Target, the metal binding domain of Ada from Chitinophaga: MWYHRDLHWLQLGRLIHQEKITLGGNQSLKIYGTLSCYSGKRMKNANRVFFADEAEAIRNGYRPCAHCRRAAYLNWKLIAGSK

Starting antibody Fv: VH: EVQLVESGGGLIQPGGSLRLSCVVSGFSISNKMISWIRQAPGKGLEWVSVIFFWDMEYYADSVKGRFTISRDSSQNTLYLQMNSLRAEDTAVYYCARTIIIMEAWGQGTLVTVSS VL: DIQMTQSPSPLSASVGDRVTITCQASQDVGNYLNWYQQKPGKAPKLLIHDASTLQAGVPSRFSGSGSGTDFTFTISSLQPEDIATYYCQQVNRNSVTFGGGTKVEIK

The site combined a helical face of the target (W9, L10, G13, R14, I16, H17) with a neighbouring patch around L35, S36, K41, R48 and F50. Heavy CDR-H3 and the light chain lay against the helix, while heavy CDR-H2 reached from W9 into the patch. Binder residues are marked heavy or light and numbered sequentially along each chain; other residues are the target's. All structures, and all gains, losses and ties, were computed rather than measured.

## Heavy 52 and 58, light 92

Heavy F52V/Y58P with light N92D was predicted to be damaging relative to the parent, the best design so far. Heavy F52 had covered target W9 and G13, whereas valine only grazed W9. Heavy P58 still met W9, and light 92 stayed peripheral. The heavy D55 salt bridge to K41 also disappeared, so the smaller side chains may have unsettled CDR-H2.

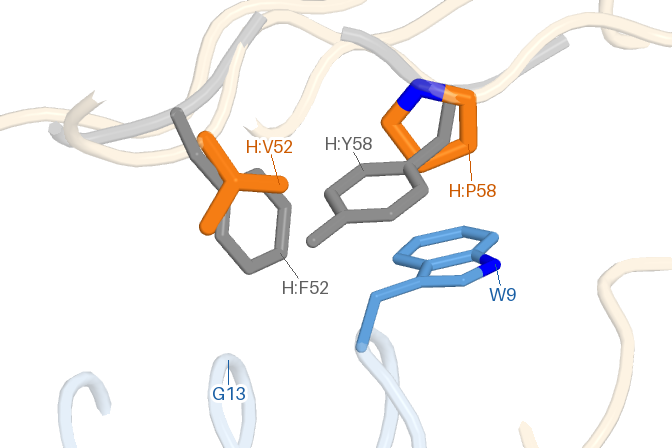
Heavy F52V/Y58P beside target W9 and G13, with old side chains gray, new ones orange and target residues blue. Here and below, any dashes link polar atoms that lie close in one sampled model; the description keeps to bonds found in a majority of the models.

## Heavy 31

Heavy N31D was predicted to stabilize the complex and became the parent. Both side chains rested on target S36, so the local contact did not explain the gain. Elsewhere, heavy W54 added G24 and M43 and heavy M56 reached R48, while light R93 lost its hold on H8 and Q11. A negative charge may suit this basic target.

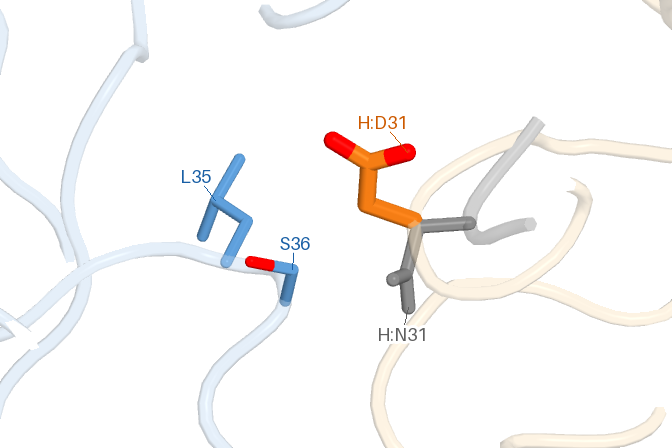
Heavy N31D with target L35 and S36.

## Heavy 55, light 96

The prediction for heavy D55L with light V96A was damaging. Leucine still lay against target K41 but could not form aspartate's salt bridge, a plausible cost. Light 96 made only marginal contact before and after.

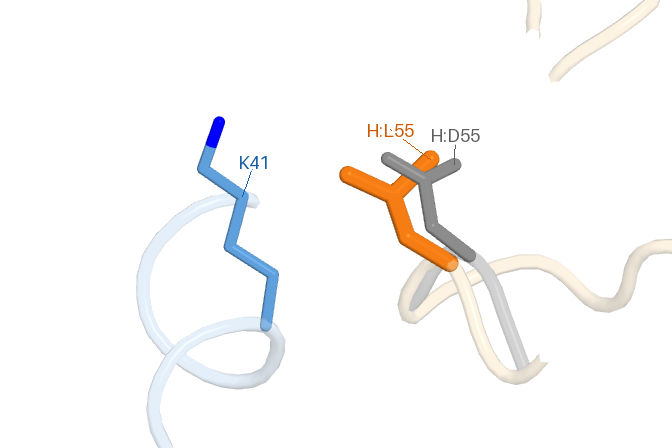
Heavy D55L with target K41.

## Heavy 31, 52 and 55

Heavy D31N/F52A/D55H was predicted to destabilize the complex severely. Heavy N31 no longer held target S36, alanine gave up the packing of heavy F52 on W9, L12 and G13, and heavy H55 touched K41 without a salt bridge. With an aromatic ring and both acids removed together, the blame could not be divided.

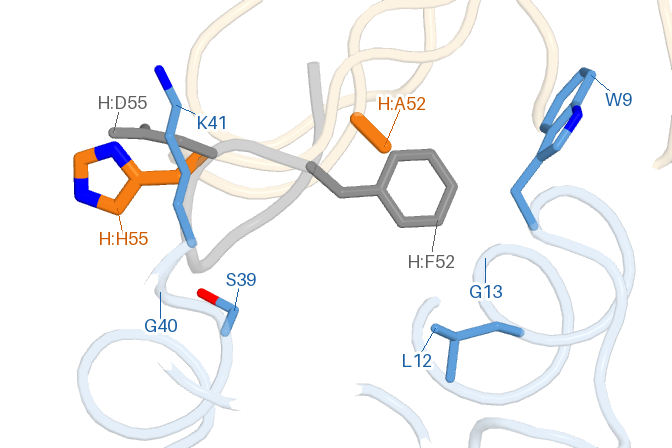
Heavy D55H/F52A with target W9, L12, G13, S39, G40 and K41.

## Heavy 58, light 95

Heavy Y58N with light S95A was predicted to be damaging. Asparagine stayed against target W9 and added a hydrogen bond, but that may have been a poor exchange for tyrosine's broad ring. Light 95 only brushed L10 in either form, and light N94 lost its contact with H8.

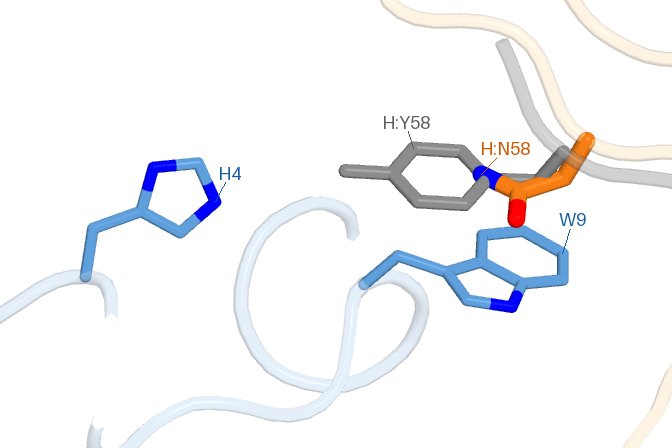
Heavy Y58N with target H4 and W9.

## Heavy 100, light 91

Combining heavy I100V with light V91F was predicted to destabilize the complex. Heavy V100 retained the contacts with target G13, R14 and H17. Light F91 packed on R14 but lacked the backbone hydrogen bond that valine had made to it, suggesting that the bulky ring displaced the loop. Light D50 gained a hydrogen bond to H17, evidently without compensating.

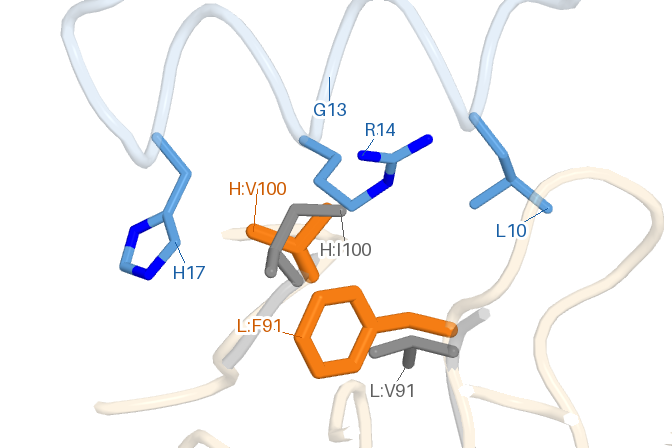
Heavy I100V and light V91F with target L10, G13, R14 and H17.

## Heavy 33, 58 and 100

Heavy M33Q/Y58K/I100V gave a variant in which the changes were predicted to be damaging, and the binder shifted on the target. Heavy 33 moved from G13 and I16 to W9, heavy K58 left W9, and heavy 100 traded its packing for a backbone hydrogen bond to R14. Heavy W47 and V50 also lost W9. Polar side chains probably suited this hydrophobic face poorly.

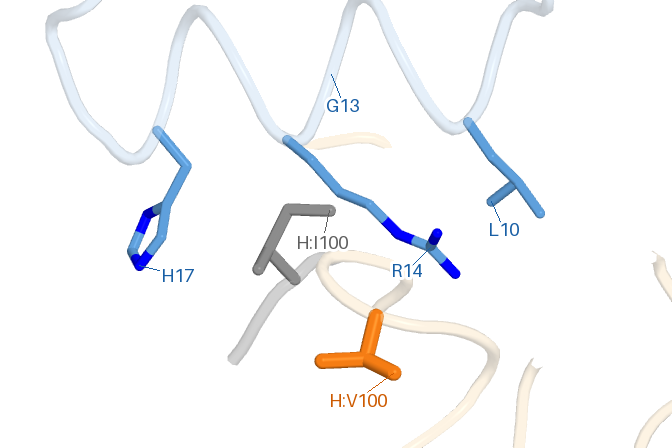
Heavy I100V with target L10, G13, R14 and H17.

## Heavy 98

Heavy T98D was predicted to be tolerated, and the parent was kept. Threonine had made no stable contact, whereas aspartate hydrogen-bonded to target H17. The cost of taking a carboxylate out of water may have cancelled the benefit.

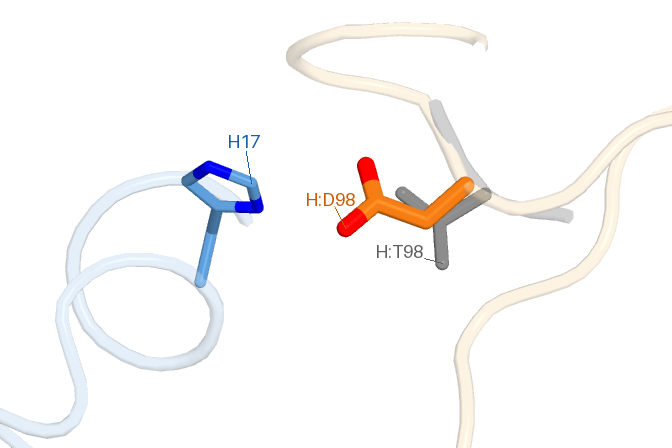
Heavy T98D with target H17.

## Heavy 53, light 94

Heavy F53P with light N94S was predicted to be advantageous, and both were carried forward. Proline kept target I16 and L35 but gave up F50, while light S94 loosened the contact with H8. Next to the proline, heavy W54 gained a hydrogen bond to the T34 backbone and a backbone-to-backbone bond with L35. Proline may have set the loop in a shape that favored these bonds, though neither change was tested alone.

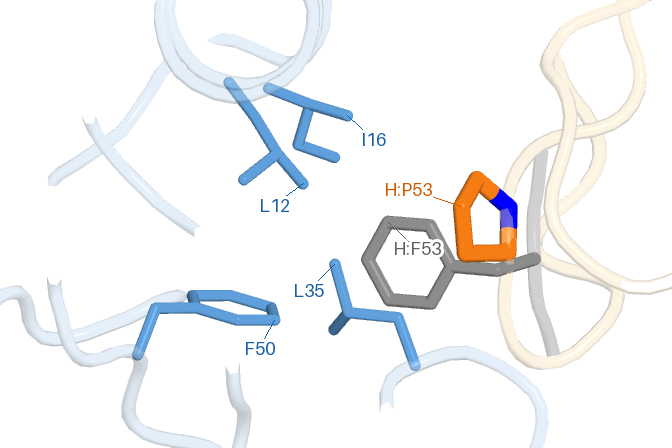
Heavy F53P with target L12, I16, L35 and F50.

## Heavy 54 and 100, light 95

Destabilization was predicted for heavy W54S/I100V with light S95P. Tryptophan had filled a pocket lined by target G24, T34, L35, G40, K41, M43 and R48; serine preserved only the backbone bond with L35. Emptying that pocket was probably the main cost, although heavy V100 also lost G13 and light P95 withdrew from the target.

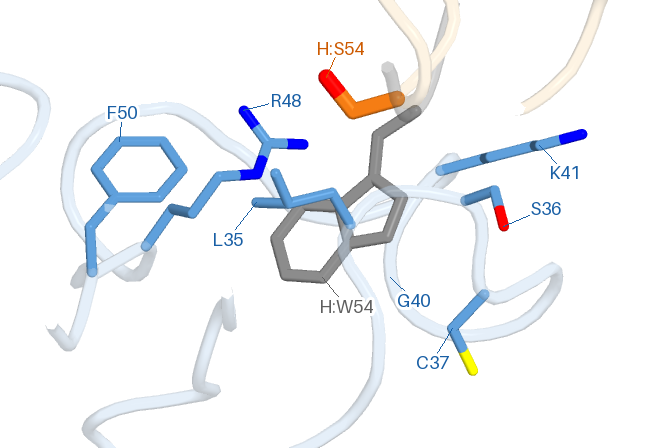
Heavy W54S with target L35, S36, C37, G40, K41, R48 and F50.

## Heavy 54, light 32 and 92

Heavy W54I with light Y32E/N92F was predicted to be damaging. Isoleucine reached only target L35 and S39 and made none of tryptophan's hydrogen bonds, suggesting that the pocket needed more than a hydrophobic side chain. Light E32 added a salt bridge to R14, where tyrosine had only packed, but the variant still fell behind. Light F92 merely skimmed L10.

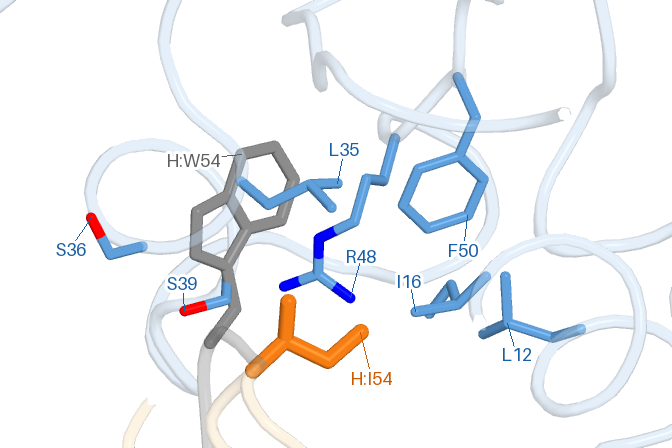
Heavy W54I with target L12, I16, L35, S36, S39, R48 and F50.

## Light 91

On its own, light V91G was predicted to destabilize the complex. The backbone hydrogen bond to target R14 survived, so the contacts offered no explanation. Glycine may have made the loop too flexible or removed support within the antibody.

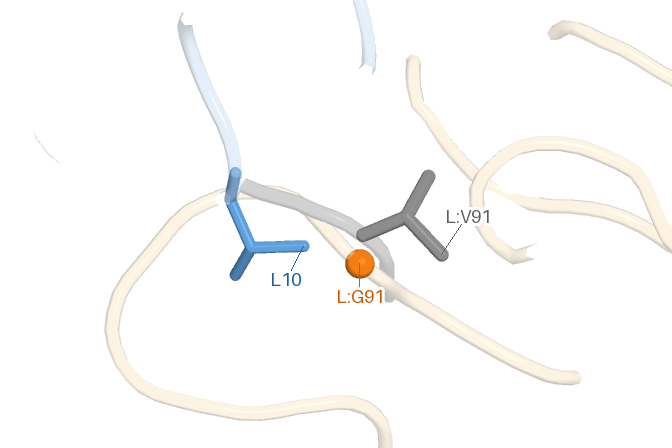
Light V91G with target L10.

## Light 92

Light N92S was predicted to be tolerated and was not adopted at this point. Asparagine had grazed target L10 and R14, and serine grazed only R14, consistent with a rim position contributing little.

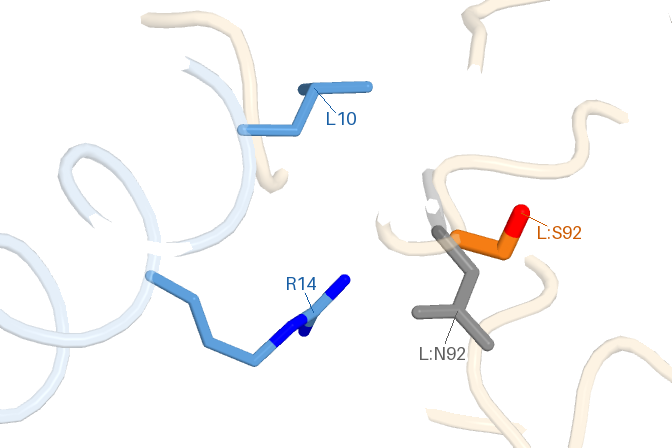
Light N92S with target L10 and R14.

## Light 93

With light R93K, predicted stability was essentially unchanged, and the parent stayed. The backbone hydrogen bond from light 93 to target H8, present again in this parent, gave way to faint contact with H8 and L10. That bond was apparently dispensable.

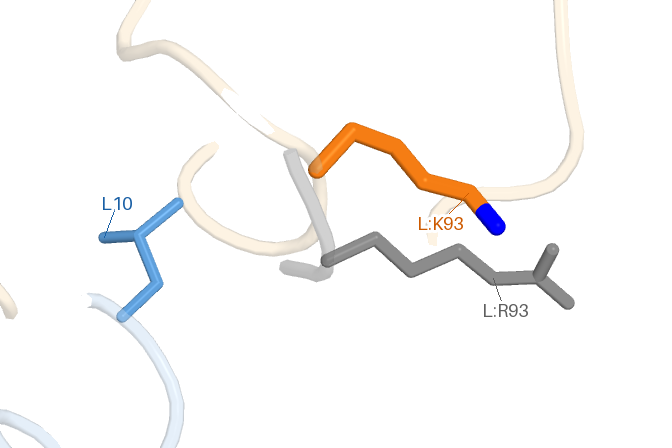
Light R93K with target L10.

## Heavy 55

Heavy D55E was predicted to be strongly damaging. Glutamate kept the charge and still touched target K41, but the salt bridge was gone. Heavy D31 also lost S36, P53 lost I16, and W54 moved from G24 toward I16. One extra methylene apparently spoiled both the ion pair and the seating of the loop.

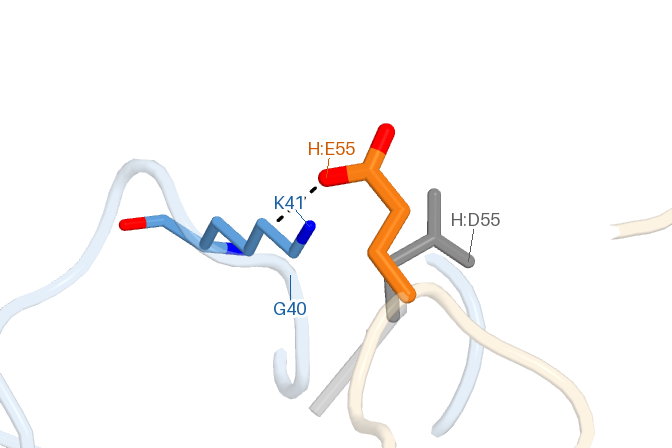
Heavy D55E with target G40 and K41.

## Heavy 98 and 101, light 92

Heavy T98D/I101Y with light N92S was predicted to stabilize the complex, and all three were retained. Heavy D98 and Y101 each packed on and hydrogen-bonded to target H17, which threonine had only grazed and isoleucine had only packed against. Light S92 remained peripheral. Heavy T98D and light N92S had each been neutral alone, the former in an earlier parent, so the gain probably came from the tyrosine or its pairing with the aspartate.

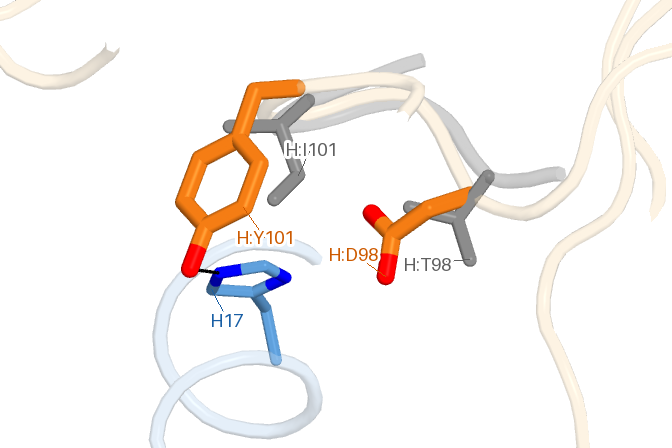
Heavy I101Y/T98D with target H17.

## The resulting design

That variant was the best overall, with a confidently modelled interface and a large predicted advantage over the start. It carried heavy N31D/F53P/T98D/I101Y and light N92S/N94S.

Final sequence: VH: EVQLVESGGGLIQPGGSLRLSCVVSGFSISDKMISWIRQAPGKGLEWVSVIFPWDMEYYADSVKGRFTISRDSSQNTLYLQMNSLRAEDTAVYYCARDIIYMEAWGQGTLVTVSS VL: DIQMTQSPSPLSASVGDRVTITCQASQDVGNYLNWYQQKPGKAPKLLIHDASTLQAGVPSRFSGSGSGTDFTFTISSLQPEDIATYYCQQVSRSSVTFGGGTKVEIK

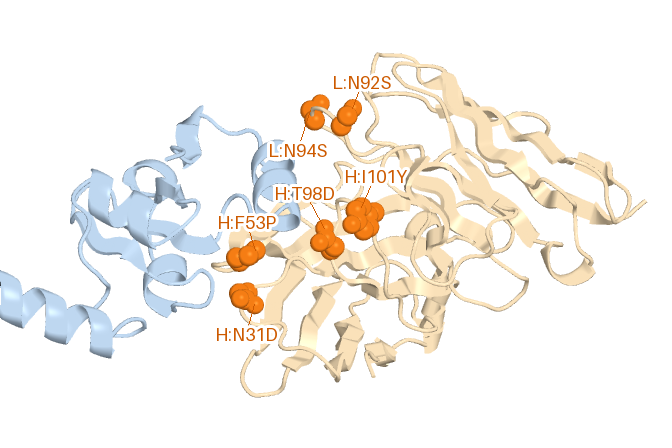
The whole final complex, with the target pale blue, the binder pale orange and side chains that differ from the start as orange spheres.

In the patch around target L35, the predictions favored tryptophan at heavy 54 to fill the pocket and bond to the target backbone, proline beside it at heavy 53, and aspartate at heavy 31 near S36. Target K41 was best served by aspartate at heavy 55: every replacement lost the salt bridge, and even glutamate fared badly.

On the helix, they favored a hydrophobic cover for target W9, G13 and I16, supplied by heavy M33, W47, V50, F52 and Y58. Target R14 was met by heavy I100, light Y32 and the backbone of light V91, and H17 by the hydrogen-bonding pair of heavy D98 and Y101. Light 92 and 93 accepted conservative changes.

The predictions argued against glycine at light 91 and, from combined changes only, against a bulky ring there, smaller side chains at heavy 52, 54 or 100, and giving up the aromatic ring at heavy 58. A new hydrogen bond or salt bridge did not ensure a predicted gain, particularly when packing was lost with it.